User: The target is a Roadblock/LAMTOR2 domain-containing protein from Chloroflexineae, and the binder is a nanobody.

Target: MNVTTILNETITSVKGAQFAGIVGTDGLGVAMAYHPATAELDLDIELAELELAELASRATAAAARIGAGFVRDLVIETDVLLMLAIQIMPGYYGVLGVLSEMANLGKARFALQAMVERLRTEL

Starting nanobody: QWQLVESGGGLVQAGGSLRLSCTASGFAIRIYEMGWYRQTAGNEREWVAFIEVDGLEMYADSVKGRFTISRDNAKNTVYLQMNSLKPEDTAVYYCAAREVFRRSLSWGQGTPVTVSS

Backbone model:
Amino acid sequence: MNVTTILNETITSVKGAQFAGIVGTDGLGVAMAYHPATAELDLDIELAELELAELASRATAAAARIGAGFVRDLVIETDVLLMLAIQIMPGYYGVLGVLSEMANLGKARFALQAMVERLRTEL
Amino acid sequence: QWQLVESGGGLVQAGGSLRLSCTASGFAIRIYEMGWYRQTAGNEREWVAFIEVDGLEMYADSVKGRFTISRDNAKNTVYLQMNSLKPEDTAVYYCAAREVFRRSLSWGQGTPVTVSS
């Protein structure tokens, strides 16, 4: 079972999922999968990935500065996208983007947690 | 000069079957994600089926259980077996290819399918 399979199965398991992937805190996407229907959307998914990685990096720095330890997860809900990031290992986050109109936060968080656990065994 | 060429479209009665083919030239499909999309007049293209490099198949809800996507890397060809066709399956069907980890698709020219009542 490889990274691509894990990402795509996560997408198919979550209603409204548009992308799933691995991003580094340096802002670079390591691996990304996109729901095939995303080709019809007017959303700037690539920018959303970059912005989420930058926010996760800033949250990590803020947590360290106040002595709060590591950021375990990050949830950003906008009018259009529910975006989640959960740490895989230091410097790397699993990410999931779901259309807000179709999203269930609990299901999305559970699916991303499962994805991250699977990715840890492959990385 | 890469190219995707669809074939196998045509007129079929409801309940019938068609098999679409898409042959690639100028690149090897072995390392590409491959899929089928369809478009009716005045509407945006909609996703139908997708097959990953490792063989994972994905289907739109409207076609699950009726359509099957497959690939033959040796022939550089991807197929869409369409069974139990309905008039609402009438569309121009497009083959598409995408590099792993990329969002951007490369498109074929399309093959029309008409399903009559």

How does this design sit on the target?

Advisor: All structures and outcomes here are computed predictions, untested by experiment. Numbering runs sequentially along each chain, without an antibody scheme.

The nanobody's framework residues Tyr37 and Trp47 join CDR2 residues Phe50 and Met58 around target Pro36. CDR2 also meets the target helix carrying Thr5 and Asn8. In CDR3, Arg98 hydrogen-bonds to the backbone of target Tyr34, while Arg103 forms a salt bridge with target Glu46 and bonds to the target backbone at Thr38, Leu41 and Leu43.

User: Binder Phe50 rests on target Pro36, and Arg102 grazes target Tyr34. Does Phe50Met with Arg102His give better affinity than the parent sequence has?

Advisor: No, predicted affinity is poorer. The mutant has no reliable pose, so its contacts are unknown. Losing an aromatic ring against proline may matter, but either mutation could be responsible.

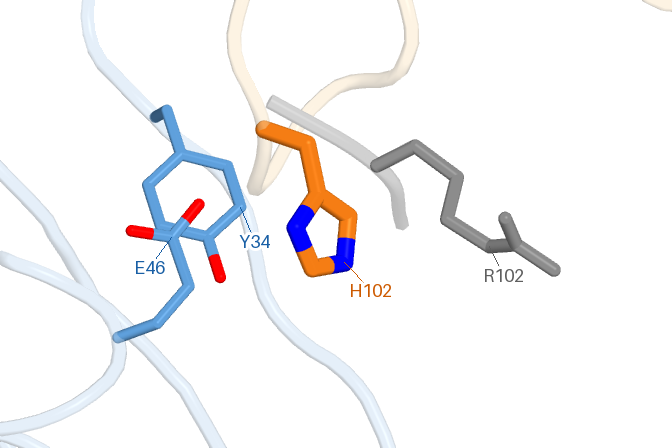
Arg102His, laid onto the parent pose near target Tyr34 and Glu46, with the old side chain gray, the new one orange and target residues blue. In every panel, a dashed line is a polar contact in that particular model; some don't hold up in repeat predictions, and the text doesn't count them.

User: Binder Glu33 lightly touches target Thr4 and Asn8. Rank Glu33Tyr plus Arg102Leu against the parent sequence: which binds more strongly?

Advisor: The parent is predicted to bind more strongly. The mutant's placement is uncertain. Tyrosine may be too bulky beside the helix, though its effect can't be separated from the leucine's.

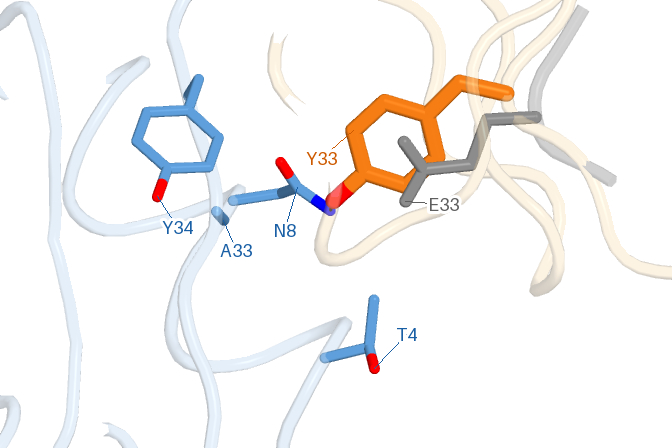
Glu33Tyr beside target Thr4, Asn8, Ala33 and Tyr34.

User: Binder Phe101 lies against target Ala31 and Met32. Does Phe101Asn with Arg102Val weaken or strengthen the association?

Advisor: It strengthens the modelled association, and this mutant becomes the parent sequence. Asn101 keeps the contact with target Ala31 and adds a hydrogen bond to the Met32 backbone, while Val102 only brushes target Tyr34. A small amide plausibly suits the strand's exposed backbone, although valine may contribute too.

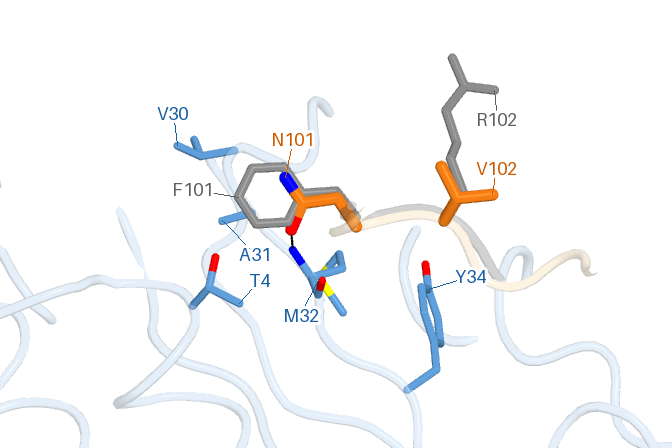
Phe101Asn and Arg102Val near target Ala31, Met32 and Tyr34.

User: Besides its polar bonds, binder Arg103 leans on target Tyr34, Thr38 and Ile45. Should Arg103Leu with neighbouring Val102Phe go into affinity maturation?

Advisor: No; the pair is expected to undermine binding severely. No dependable pose emerges. Leucine can supply neither arginine's salt bridge nor its hydrogen bonds, a likely cost whatever Phe102 does.

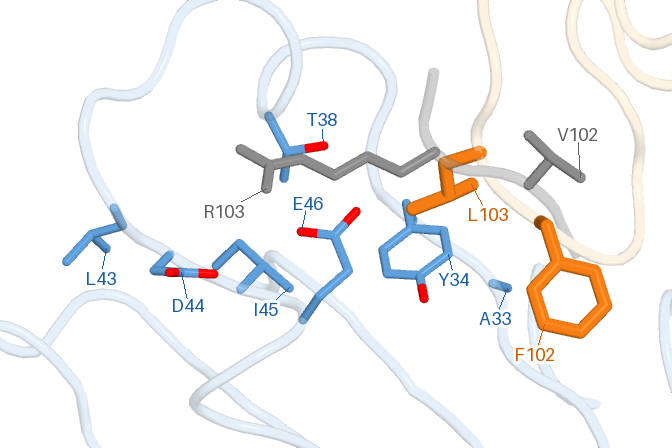
Arg103Leu and Val102Phe, overlaid on the parent pose near target Tyr34, Thr38, Ile45 and Glu46.

User: Binder Met58 sits against target His35 and Pro36. What does Met58His with Arg103Ala do to affinity?

Advisor: It lowers predicted affinity sharply, leaving the binding arrangement unresolved. Alanine gives up arginine's reach and charge, which again points toward position 103, though His58 may add to the loss.

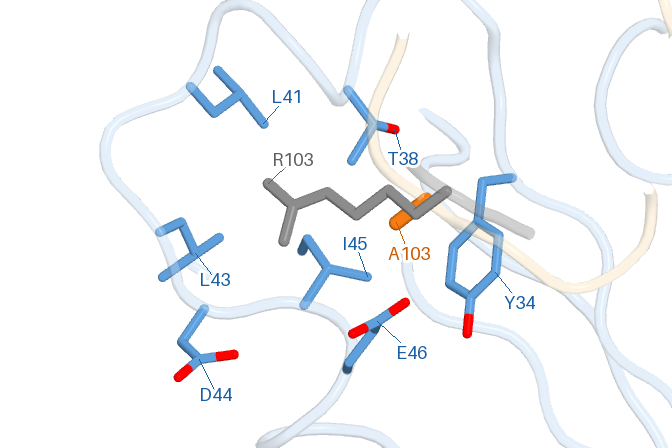
Arg103Ala among target Tyr34, Thr38, Leu41, Leu43 and Glu46.

User: Binder Arg98 and Asn101 bond to the target backbone at Tyr34 and Met32, respectively. Does Arg98Tyr with Asn101Lys improve on the parent's affinity?

Advisor: No, computed affinity is far poorer, and the mutant can't be placed with confidence. Bonds to backbone demand precise geometry, so reshaping both side chains may remove two anchors at once.

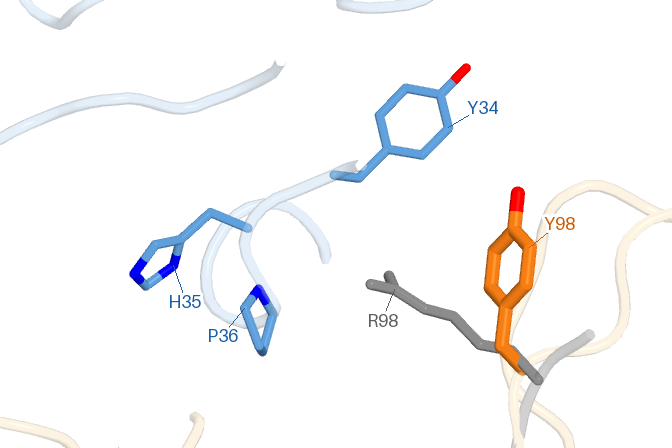
Arg98Tyr, superimposed on the parent pose beside target Tyr34, His35 and Pro36.

User: In the current parent, binder Glu52 touches target Asn8 without a hydrogen bond. Which binds more strongly, Glu52Asp or the parent?

Advisor: The mutant appears stronger in the predictions and becomes the parent sequence. Asp52 hydrogen-bonds to target Asn8, and binder Asp54 gains a bond to target Asn2. The charge is unchanged, so the shorter side chain probably positions its carboxylate better against the helix.

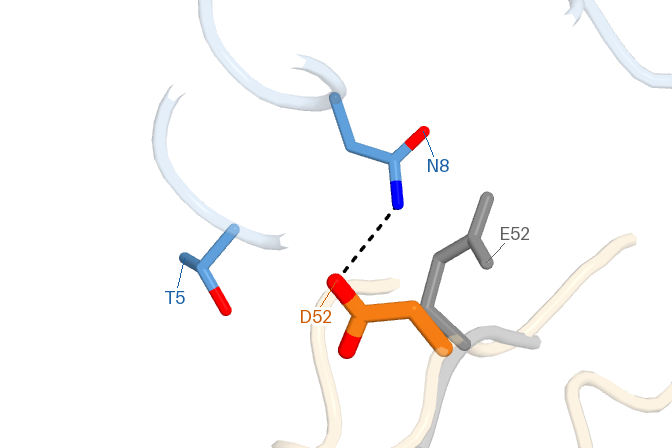
Glu52Asp beside target Thr5 and Asn8.

User: Binder Asp52 now bonds to target Asn8, and Asp54 to target Asn2 and Thr5. Does Asp52Asn with Asp54Leu weaken or strengthen the association?

Advisor: It greatly weakens the predicted association. Both new residues merely skim those partners. Binder Val100 also loses contact with target Thr4, and Arg103 its bond to target Leu41. Removing both carboxylates may loosen CDR2 enough to disturb CDR3.

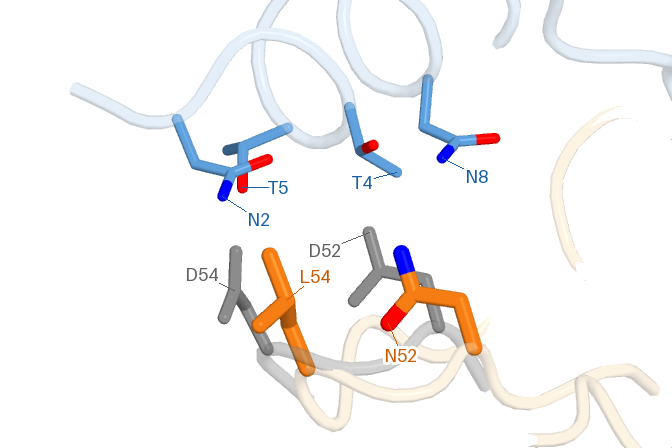
Asp54Leu and Asp52Asn near target Asn2, Thr4, Thr5 and Asn8.

User: Asp52Glu restores the earlier partner of target Asn8, and Arg103Gln replaces the partner of target Glu46. Should this pair go into affinity maturation?

Advisor: No; modelled binding suffers badly, with no trustworthy pose. Glutamate was already less favored at 52, and glutamine, though polar, probably lacks the length and charge needed at 103.

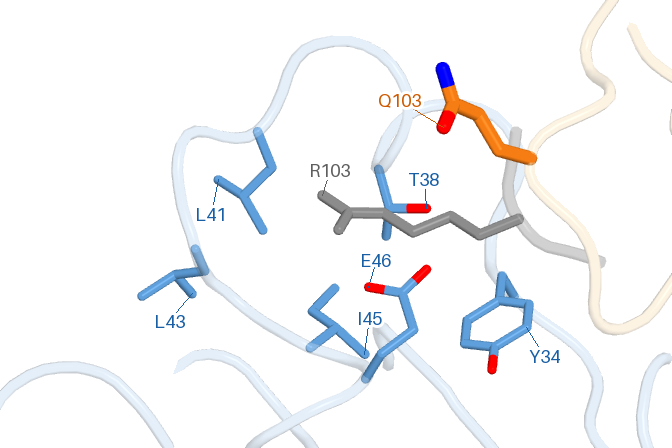
Arg103Gln, laid onto the parent pose near target Thr38, Leu41, Leu43 and Glu46.

User: Binder Leu105 just reaches target Ala39, while Arg103 pairs with target Glu46. What do Arg103Asp and Leu105Asp together do to affinity?

Advisor: They lower computed affinity steeply. There is no settled pose to inspect, but aspartate at 103 would likely repel target Glu46 and cannot donate hydrogen bonds to backbone carbonyls. Asp105's share is unknown.

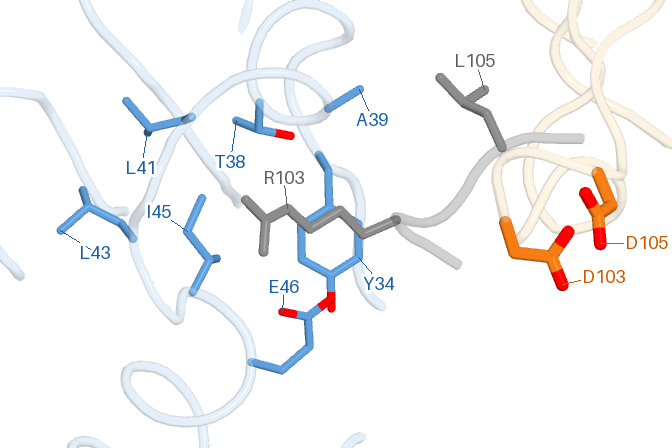
Arg103Asp and Leu105Asp, overlaid on the parent pose near target Thr38, Ala39 and Glu46.

User: Binder Glu33 has only glancing contact with target Thr4 and Asn8. Does Glu33Lys alone give better affinity than the parent has?

Advisor: No, predicted affinity is far poorer, and the pose becomes uncertain. Such faint contacts don't explain so large a loss. Perhaps reversing the charge upsets the polar groups around target Asn8.

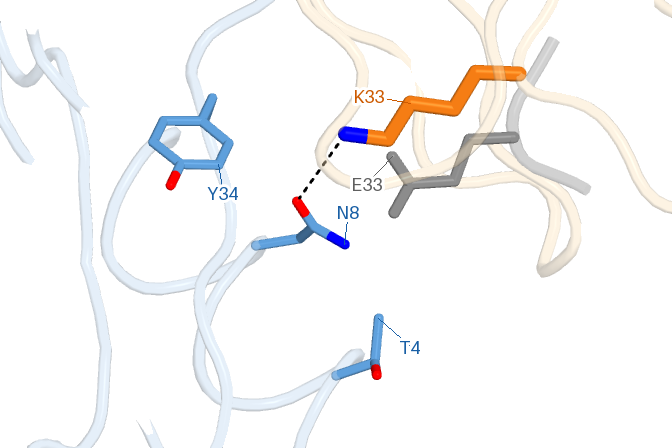
Glu33Lys near target Thr4, Asn8 and Tyr34.

User: Binder Asp54 bonds to target Asn2 and Thr5, and Leu105 grazes target Ala39. How does Asp54Gly with Leu105Phe rank against the parent?

Advisor: The mutant is predicted to bind more strongly, and both mutations enter the parent sequence. Gly54 scarcely reaches target Thr5, but Phe105 now lies against target Pro36. Aromatic rings pack well on proline, which may outweigh the lost hydrogen bonds, though glycine could also help by relaxing CDR2.

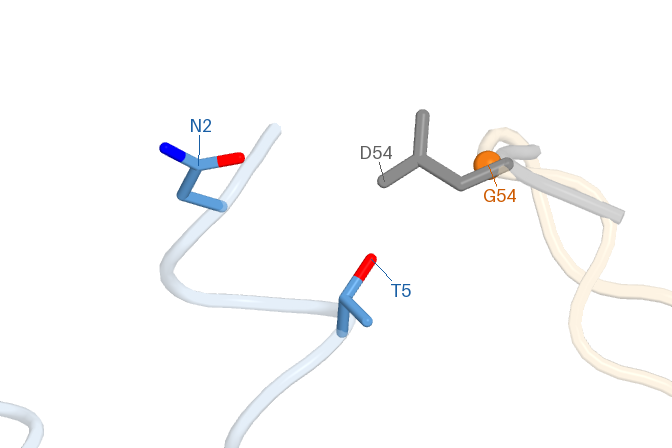
Asp54Gly beside target Asn2 and Thr5.

User: Binder Phe50 contacts target Pro36, and Asn101 bonds to the backbone of target Met32 through both its side chain and its backbone. Does Phe50His with Asn101Trp weaken or strengthen the association?

Advisor: It weakens the computed association. His50 still meets target Pro36. Trp101 covers target Ala31 and Met32 and bonds to Thr4, but the Met32 hydrogen bonds disappear. Binder Met58 also shifts from target Asn8 to His35. The lost strand bonds or the more polar ring at 50 could explain the decline.

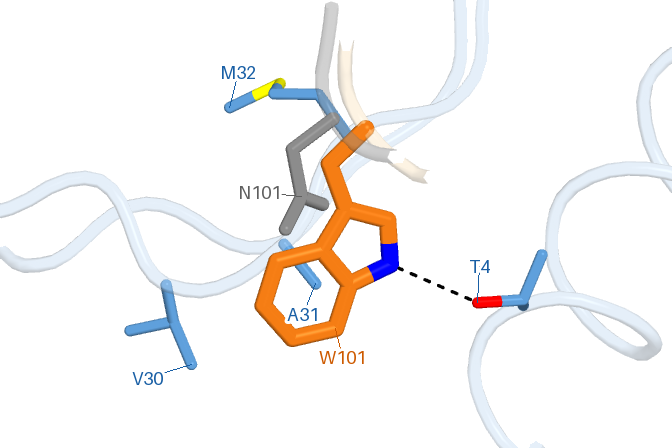
Asn101Trp near target Thr4, Val30, Ala31 and Met32.

User: Binder Ser104 makes no consistent target contact. Should Ser104Gly go into affinity maturation?

Advisor: It's optional; predicted binding seems unaffected, and the parent keeps serine. Glycine makes no lasting contact either, suggesting this side chain contributes little.

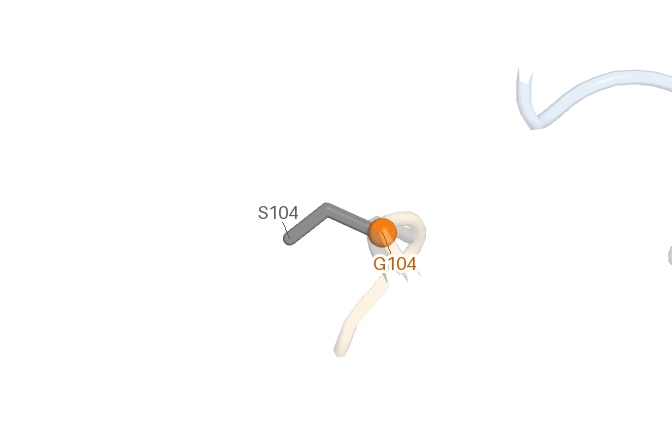
Ser104Gly, with no target residue close enough to draw.

User: Binder Gly55 also lacks a regular partner on the target. What does Gly55Asn do to affinity?

Advisor: Nothing meaningful; modelled affinity holds steady, so glycine stays. Asn55 finds no stable partner. Binder Asp52 gains a hydrogen bond to target Thr5, evidently without much net benefit.

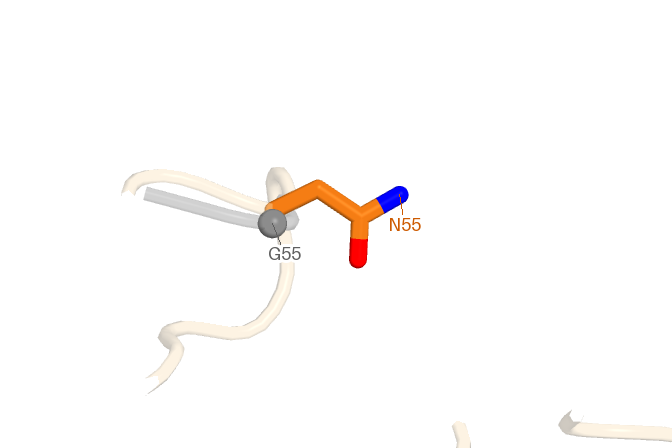
Gly55Asn, with no target residue near enough to show.

User: Binder Asp52 bonds to target Asn8, and Phe105 rests on target Pro36. Does Asp52Leu with Phe105Val give better affinity than the parent has?

Advisor: No, expected affinity is poorer. Leu52 touches target Asn8 without bonding, and Val105 meets target Ala39 instead of Pro36. Binder Glu33 loses a hydrogen bond to target Asn8, Leu56 leaves target Glu9, and Met58 moves from target Asn8 to His35. The loss may come from the helix, the proline site or both.

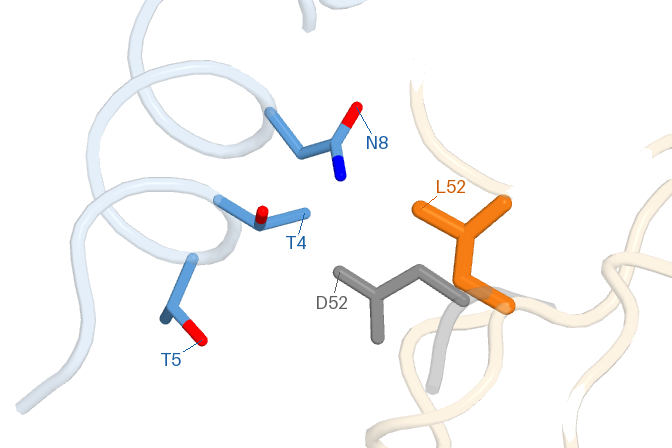
Asp52Leu beside target Thr4, Thr5 and Asn8.

User: Binder Leu56 lies across target Asn8 and Glu9, and Arg103 holds the target stretch from Thr38 to Glu46. Which binds more strongly, Leu56Gly with Arg103Asp or the parent?

Advisor: The parent, by a wide predicted margin. The mutant adopts no convincing pose. Charge reversal at 103 is again a likely cause, and losing leucine's packing may compound it.

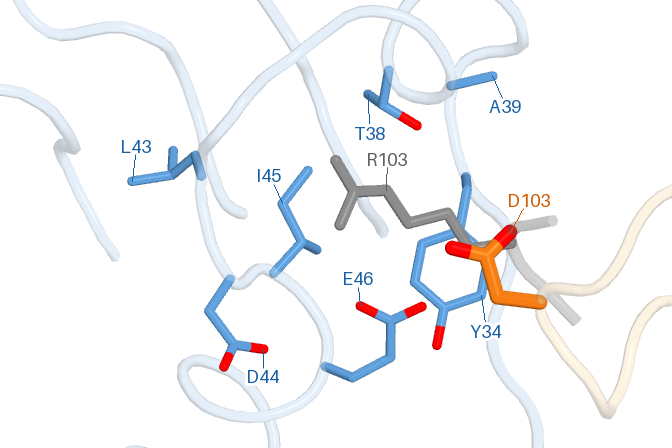
Arg103Asp, superimposed on the parent pose near target Tyr34, Thr38, Leu43 and Glu46.

User: Binder Phe50 sets its ring against target Pro36. Does Phe50Ile alone weaken or strengthen the association?

Advisor: It weakens the predicted association greatly. Ile50 still touches target Pro36, but binder Phe105 no longer does, and Arg103 loses its bond to target Leu41. A new bond from Asp52 to target Thr5 doesn't compensate. The flat phenyl ring may seat the proline in a way that also positions CDR3.

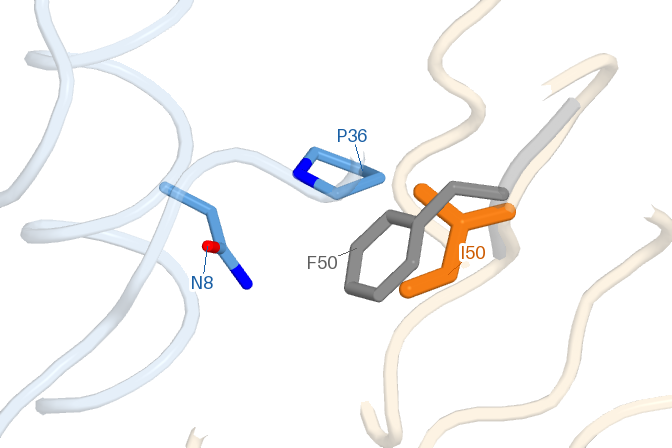
Phe50Ile near target Asn8 and Pro36.

User: Binder Gly54 only brushes target Thr5. Should Gly54Ser go into affinity maturation?

Advisor: It's optional; computed binding is about the same, and glycine is retained. Ser54 contacts target Thr5 and hydrogen-bonds to it, but that bond may simply replace one with water.

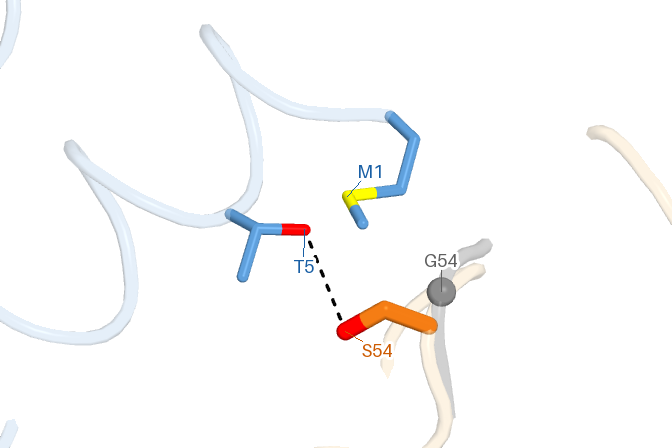
Gly54Ser beside target Met1 and Thr5.

User: Which design comes out best overall?

Advisor: The one carrying Glu52Asp, Asp54Gly, Phe101Asn, Arg102Val and Leu105Phe: QWQLVESGGGLVQAGGSLRLSCTASGFAIRIYEMGWYRQTAGNEREWVAFIDVGGLEMYADSVKGRFTISRDNAKNTVYLQMNSLKPEDTAVYYCAAREVNVRSFSWGQGTPVTVSS

It is predicted to bind far better than the starting design, with moderate confidence in the modelled interface.

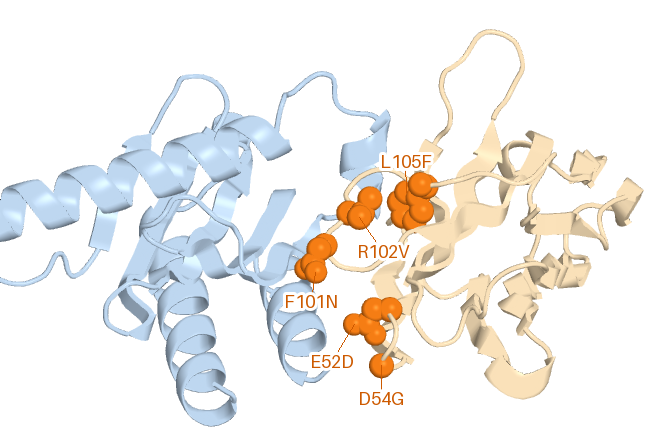
The whole final complex, with the target pale blue, the binder pale orange and side chains that differ from the start as orange spheres.

User: What does this target want from a binder?

Advisor: The predictions favor arginine at binder position 103, long enough to pair with target Glu46 and bond to the target backbone at Thr38, Leu41 and Leu43. Every mutant lacking it fares far worse, though each carries a second mutation. Around target Pro36 they favor aromatic packing, most clearly from binder Phe50 and probably from Phe105, alongside the unvaried Tyr37 and Trp47.

The target strand appears to suit hydrogen-bonding side chains, with binder Asn101 at Met32 and Arg98 at Tyr34. Target Asn8 appears to suit the binder's acidic Glu33 and short Asp52, with Leu56 and Met58 packing nearby.

The predictions argue against lysine at binder position 33, isoleucine at 50 and replacing Arg103, and less directly against bulky residues at 101 or uncharged ones at 52. Modest changes at 54, 55 and 104 look tolerated, but an extra hydrogen bond alone need not raise predicted affinity.